A binder at this site must cover a greasy patch of aromatic and aliphatic side chains while satisfying the polar backbone groups around it, which are costly to bury unpaired. The target is a disease resistance R13L4/SHOC-2-like LRR domain-containing protein, and the binder is a 63-residue miniprotein with one helix and four strands. All structures and outcomes here come from computation, not experiment.

Target sequence: MSKSLKKIVEESREKNIMEVDMCERGISNMLDIPGLFSLSHITQLVLSHNKLTSVPPNIADLRNLEVLNFFNNQIEDLPTQISSLQKLKHLNLGMNRLNTLPRGFGSLPALEVLDLTYNNLNEKSLPGNFFYLTFMEDTCRQILNLQKRTTTSPKRSAVNL

Starting binder: PTPEEVDQAVRQAIETVRQGEDAEVSFRAGDDRYVAQLFEKDGVLHIDFYKNGELKMEIIMNL

Backbone model:
């Protein structure tokens, strides 16, 4: 807590620091952090345990992000521009107030982990084609096997499409 | 399958997990085989997405 947010941003710019941690700083609006969105070099942004209610479209300016952590905020929606983060591997949105996800959200091509726990989401509140887009980048051609498969688990069912 | 058919199958598979069973959805697109494996762990739904046997993504959400 001893270093101001402005100074954190300035040091990241000056020293080419790739990982920015602003955990538990009482932040309610990312646009109030001077120069944050100019840090196009950063690969990790931690904003966990803050008071954010939304994420501005400017998040897309941080085009090199691989890790984006919004755990434990009050976020109610996400901008569609979050889908332009082509290098994003880990997105933590756990413990927020999300009711849905933006259209096209499932097309984050590098995403490896998406944490949506402890929100107001279920599969009915997710946008259409969300899971299909999560599987695929741009292909629409398919061949399906409609066979049931079992695992070694005693409680498993399978649908081949 | 259409995007809508794939999406519906996963949504139905989530209901299967709510009933206490693991579930799997698979399909082919071009030369690739896609699989989602769905299961509950510690009260949380896990959806693991595979392409050609390789784990590509995991979504974690509440049941």
């Amino acid at each position: 807590m001893s270093k101001s947010l402005k100074k954190i941003v300035e040091e990241s710019r000056e020293k080419n620091i790739m990982e920015v941690d602003m955990c538990e700083r009482g932040i309610s609006n990312m646009l109030d952090i001077p120069g944050l969105f100019s840090l196009s070099h950063i690969t990790q942004l931690v904003l966990s345990h803050n008071k954010l209610t939304s994420v501005p479209p400017n998040i897309a300016d941080l085009r090199n992000l691989e890790v984006l952590n919004f755990f434990n905020n009050q976020i109610e929606d996400l901008p569609t521009q979050i889908s332009s983060l082509q290098k994003l591997k880990h997105l933590n949105l756990g413990m927020n107030r999300l009711n849905t996800l933006p259209r096209g959200f499932g097309s984050l091509p590098a995403l490896e982990v998406l944490d949506l726990t402890y929100n107001n989401l279920n599969e009915k509140s997710l946008p259409g084609n969300f899971f299909y887009l999560t599987f695929m980048e741009d292909t629409c051609r398919q061949i399906l096997n409609l066979q049931k498969r079992t695992t070694t688990s005693p409680k498993r069912s399978a649908v081949n499409l | 399958p259409t995007p809508e058919e794939v999406d519906q199958a996963v949504r139905q598979a989530i209901e299967t997990v709510r009933q206490g069973e693991d579930a799997e959805v698979s399909f082919r697109a071009g030369d690739d085989r896609y699989v989602a494996q769905l299961f509950e762990k510690d009260g949380v739904l896990h959806i693991d997405f595979y392409k050609n046997g390789e784990l590509k993504m995991e979504i974690i959400m509440n049941l």

Each design is built from, and compared with, the working design, the best so far. Changes always refer to binder residues.

## Design 1

Q37->Y replaces a glutamine on strand 2 that grazes target R156. Predicted binding is essentially unchanged. The tyrosine rests against R156, apparently to little effect, and is not kept.

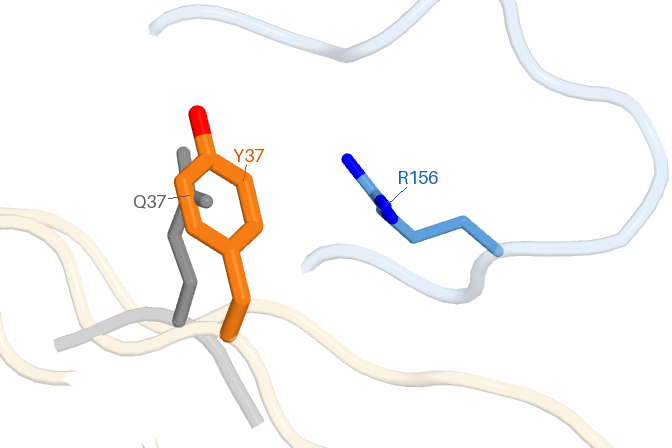
Q37->Y beside target R156, with the old side chain gray, the new one orange and target residues blue. The close-ups each come from a single predicted structure, whose polar contacts are dashed; some don't hold up in repeat predictions, and the text doesn't count them.

## Design 2

N62->D alters strand 4, where asparagine contacts target T117 and Y118 and hydrogen-bonds to the Y118 backbone. The change is predicted to boost binding. Aspartate bonds to the backbone of both Y118 and N119, probably because a carboxylate readily accepts hydrogen bonds from backbone NH groups. This becomes the working design.

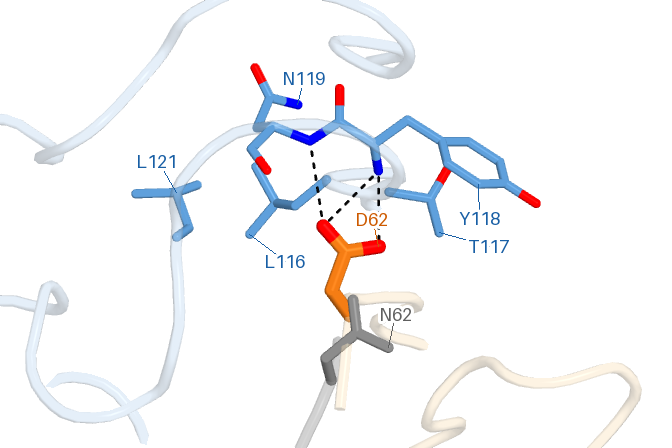
N62->D with target T117, Y118 and N119.

## Design 3

P3->M/E21->Y replaces a helix proline lying against target Y132 and a loop glutamate hydrogen-bonded to target S157. Binding is expected to stay about level. The pose shifts, methionine keeps the Y132 contact, and tyrosine finds no steady partner, so the S157 bond seems dispensable. Neither change is kept.

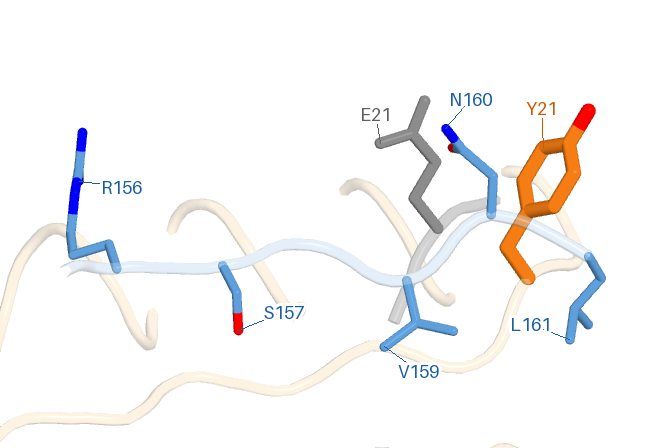
E21->Y with target R156, S157 and V159.

## Design 4

K56->R changes a strand 4 lysine that only skims target L111, E112 and E137. No real change in binding is predicted. Arginine forms a salt bridge with E137, while binder E24 loses its backbone bond to target S157, perhaps offsetting the gain. The lysine stays.

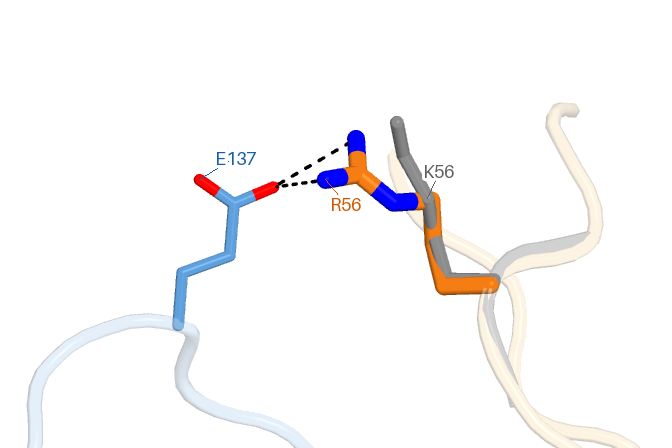
K56->R with target E137.

## Design 5

E4->H/D62->L replaces a helix glutamate at the fringe of target N129 and the aspartate bonded to the target's Y118 and N119 backbone. This design is expected to be a much weaker binder and is dropped. Histidine remains peripheral. Leucine lies against T117 and Y118 but cannot hydrogen-bond through its side chain, which is the likelier cause.

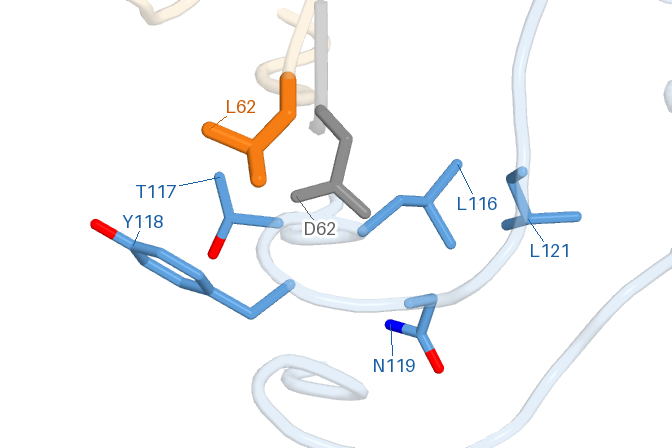
D62->L with target T117, Y118 and N119.

## Design 6

E4->I/A9->D/A29->V alters two helix residues, E4 brushing target N129 and A9 brushing V159 and L161, plus a strand 1 alanine with no steady partner. Predicted binding holds about even. In a shifted pose, valine reaches target M136, the other new residues make no lasting contact, and binder E24 loses its backbone pairing. Gains and losses may cancel, and the working design stands.

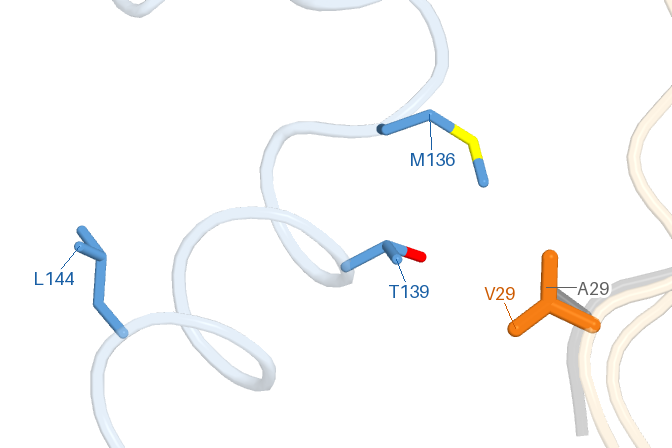
A29->V with target M136, T139 and L144.

## Design 7

D22->N/Y34->I/M61->N replaces a loop aspartate glancing off target S157, a strand 2 tyrosine against F135 and M136, and a strand 4 methionine against N122. The set is predicted to diminish binding sharply and is discarded. The pose shifts, isoleucine retains only F135, and both asparagines make only faint contact. Reduced nonpolar coverage may be responsible, though no single change can be blamed.

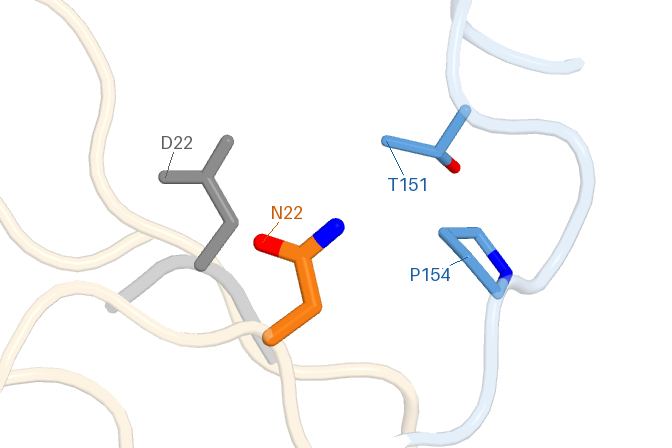
D22->N with target T151 and P154.

## Design 8

E21->Y/F27->W/D62->R changes the glutamate bonded to target S157, a strand 1 phenylalanine against F135, and the aspartate bonded to Y118 and N119. The combination is predicted to weaken binding greatly and is set aside. No reliable bound arrangement emerges, so contacts cannot explain the result. E21->Y was tolerated in design 3, which casts suspicion on tryptophan's bulk, the charge reversal at 62, or both.

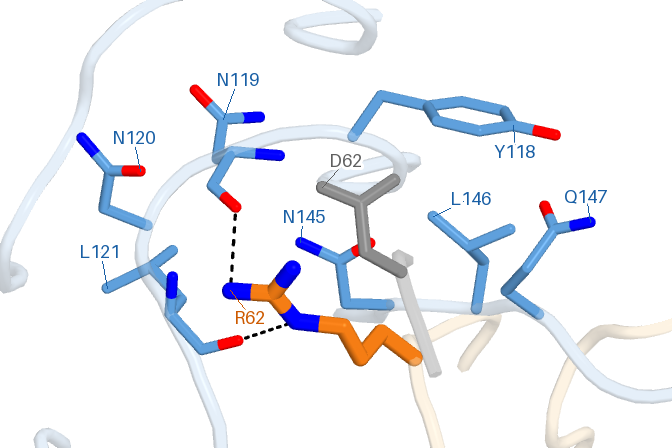
D62->R with target Y118, N119 and N120.

## Design 9

Y34->R replaces the tyrosine lying over target F135 and M136. The prediction is for much the same binding. Arginine keeps both contacts, bonds to the F135 backbone and forms a salt bridge with D138, while binder R11 loses its bond to target P127. Its long aliphatic stem probably stands in for the ring. Tyrosine is retained.

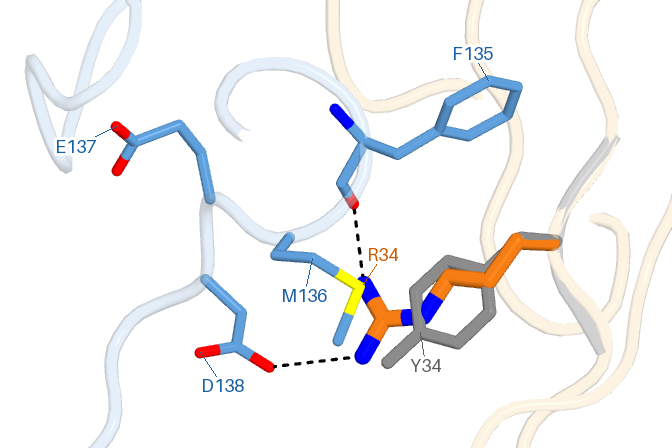
Y34->R with target F135, M136 and D138, the old binder laid onto the new pose.

## Design 10

R11->Y/E24->K/M57->Y changes three residues. On the helix, R11 touches target E123 and F131 and bonds to the E123 and P127 backbone. On strand 1, E24 pairs with S157 and V159 and touches A158, while M57 on strand 4 contacts L111, E112, L114 and T134. A weaker binder is expected, and the design is dropped. Y11 loses the hydrogen bonds, K24 retains only V159, and Y57 gives up L114. Any of these losses could contribute.

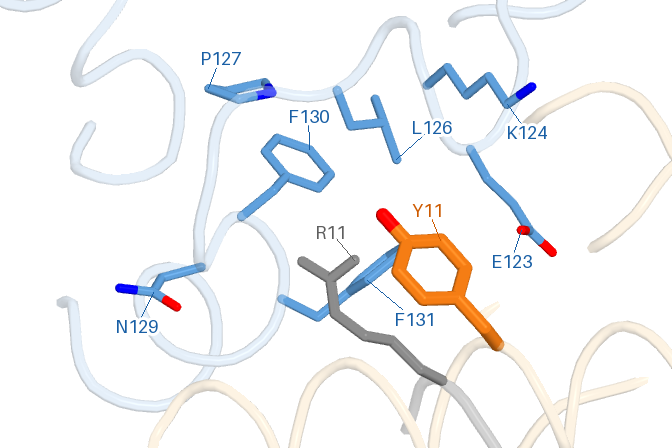
R11->Y with target E123, P127 and F131.

## Design 11

F27->I/A36->L alters residues on strands 1 and 2 that both touch target F135. Together the changes are predicted to strengthen binding. The pose shifts: isoleucine meets target M136 and L161, leucine covers F135, and binder D7 gains a bond to the Y132 backbone. Moving bulk from one strand to the other may fit the greasy patch more closely. Both changes enter the working design.

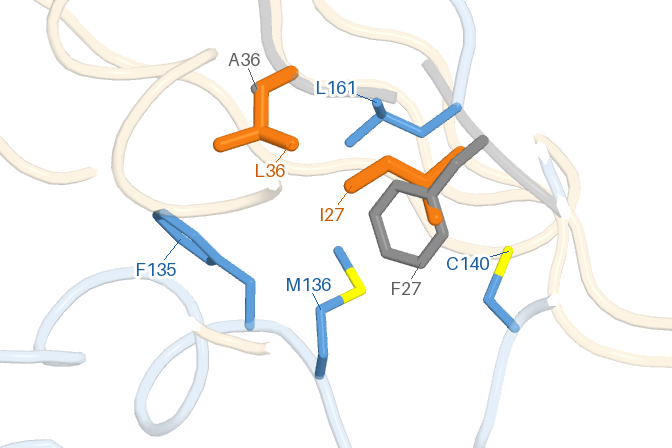
F27->I/A36->L with target F135, M136 and L161, the old binder laid onto the new pose.

## Design 12

E4->D/V44->I/M57->L changes the glutamate near target N129, a strand 3 valine against T117, and the methionine now touching L111, E112, T134 and F135. This design is expected to be a stronger binder. The new residues keep those partners except T134, and binder M61 gains target L116. Snugger aliphatic packing is plausible, but the contacts do not settle the cause. All three changes carry forward.

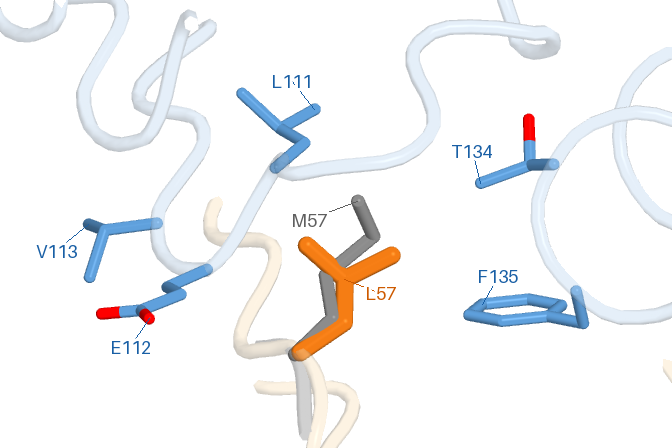
M57->L with target L111, E112, T134 and F135.

## Design 13

D22->E lengthens the loop residue that grazes target S157. Expected binding is no different to speak of. Glutamate's backbone pairs with target K155 and S157, but bonds at this flexible edge seem to add little. Aspartate stays.

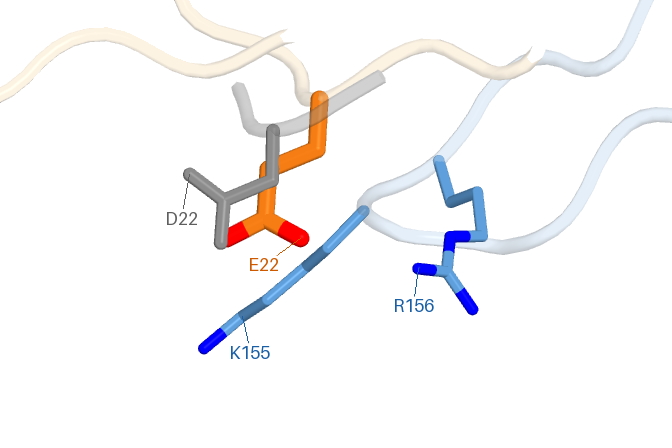
D22->E with target K155 and R156.

## Design 14

D7->E/V10->F/I59->V alters the helix aspartate bonded to the target backbone from N129 to Y132, a helix valine against F131, and a strand 4 isoleucine against L114 and F135. The changes are predicted to diminish binding and are not kept. Glutamate loses the hydrogen bonds and touches only G128. F10 meets L126 and F131, V59 trades F135 for F131, and binder R11 and I14 lose F131. An overlong acid, crowding by the new ring, or both may displace the helix.

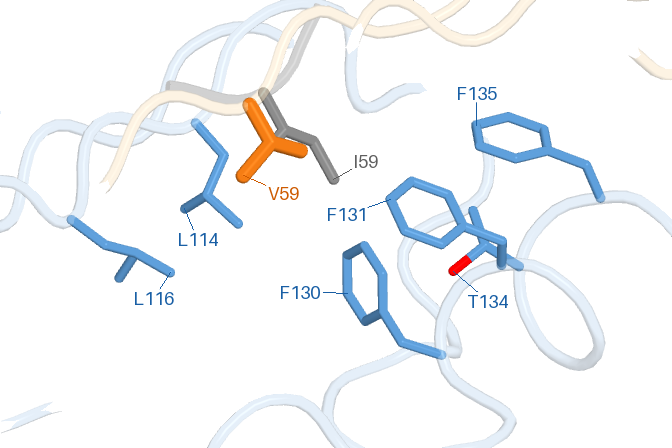
I59->V with target L114, F131 and F135.

## Design 15

P1->A/D7->N/I60->N replaces the terminal proline against target L161, the same backbone-bonded aspartate, and a strand 4 isoleucine that pairs with L114 and L116 and touches D115 and T117. Weaker binding is predicted, so the working design stands. Alanine keeps L161, and N60 keeps the backbone pairing but loses the side-chain contacts. N7 loses the hydrogen bonds, as glutamate did, suggesting that both length and charge matter there, although neither design isolates position 7.

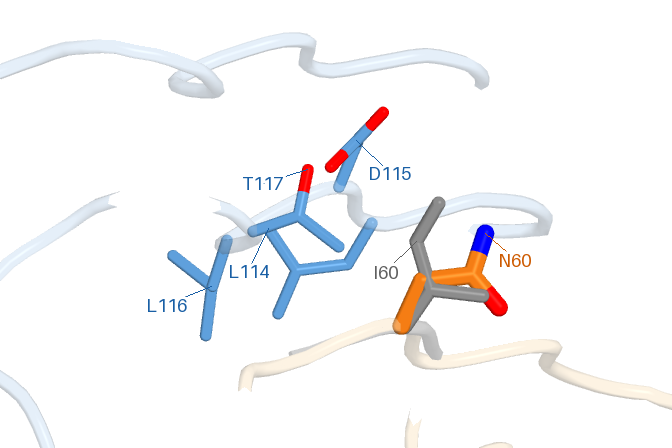
I60->N with target L114, D115, L116 and T117.

## Design 16

P1->V/V6->A/L36->F changes the proline against target L161, a helix valine against Y132 and M136, and the leucine on F135. The set is predicted to weaken binding and is dropped. V1 adds target L146 and F36 adds F131, but A6 loses both partners, binder I27 loses M136 and I59 loses F135. A gap at 6 or excess bulk at 36 may unsettle the central packing.

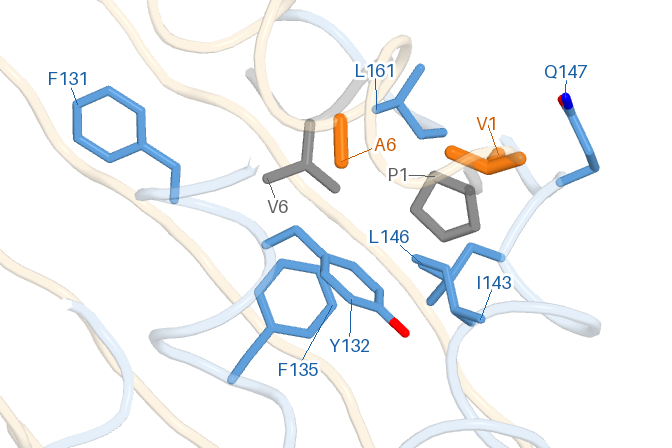
P1->V/V6->A with target Y132, F135, L146 and L161.

## Design 17

T2->M/L57->R replaces a threonine just before the helix, brushing target Y132, and the leucine against L111, E112 and F135. The result is expected to be a weaker binder and is not adopted. Methionine stays marginal. Arginine bonds to target T134 and the L108 and L111 backbone but gives up E112 and F135. Those bonds probably fail to repay placing a charge beside the greasy patch.

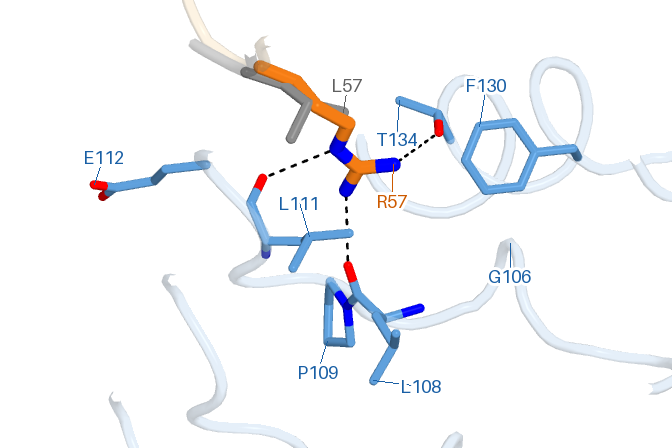
L57->R with target L108, L111, E112 and T134.

## What the target wants

The best overall is design 12, which carries E4->D/F27->I/A36->L/V44->I/M57->L/N62->D. Its interface is confidently modelled, and it is expected to be a much stronger binder than the start.

Final binder: PTPDEVDQAVRQAIETVRQGEDAEVSIRAGDDRYVLQLFEKDGILHIDFYKNGELKLEIIMDL

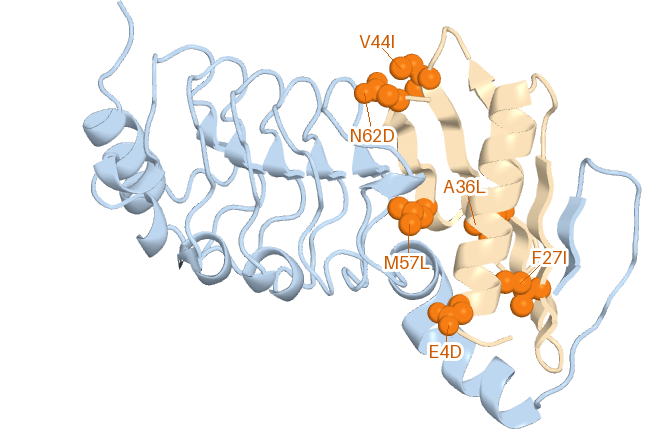
The final complex, with the target pale blue, the binder pale orange and side chains that differ from the start as orange spheres.

The predictions favor medium-sized aliphatic side chains at binder positions 6, 10, 27, 36, 57 and 59, covering target F131, Y132, F135, M136 and nearby leucines. Position 34 appears to need a long side chain that reaches M136. Binder residues 24 to 28 pair backbones with target 157 to 161, and binder 58 and 60 with target 112 to 116, flanked by nonpolar I44, I60 and M61.

They also favor aspartates at binder 7 and 62, bonded to the target backbone at N129 to Y132 and at Y118 and N119, with binder R11 and R18 engaging target E123. Only D62 is shown to help on its own; the other preferences are inferred from combined changes or modelled contacts.

The predictions argue against replacing either aspartate, adding larger aromatics at 10, 27, 36 or 57, shrinking V6, or putting polar residues at 57, 60 or 61. Extra salt bridges and backbone bonds at the rim bring no predicted gain.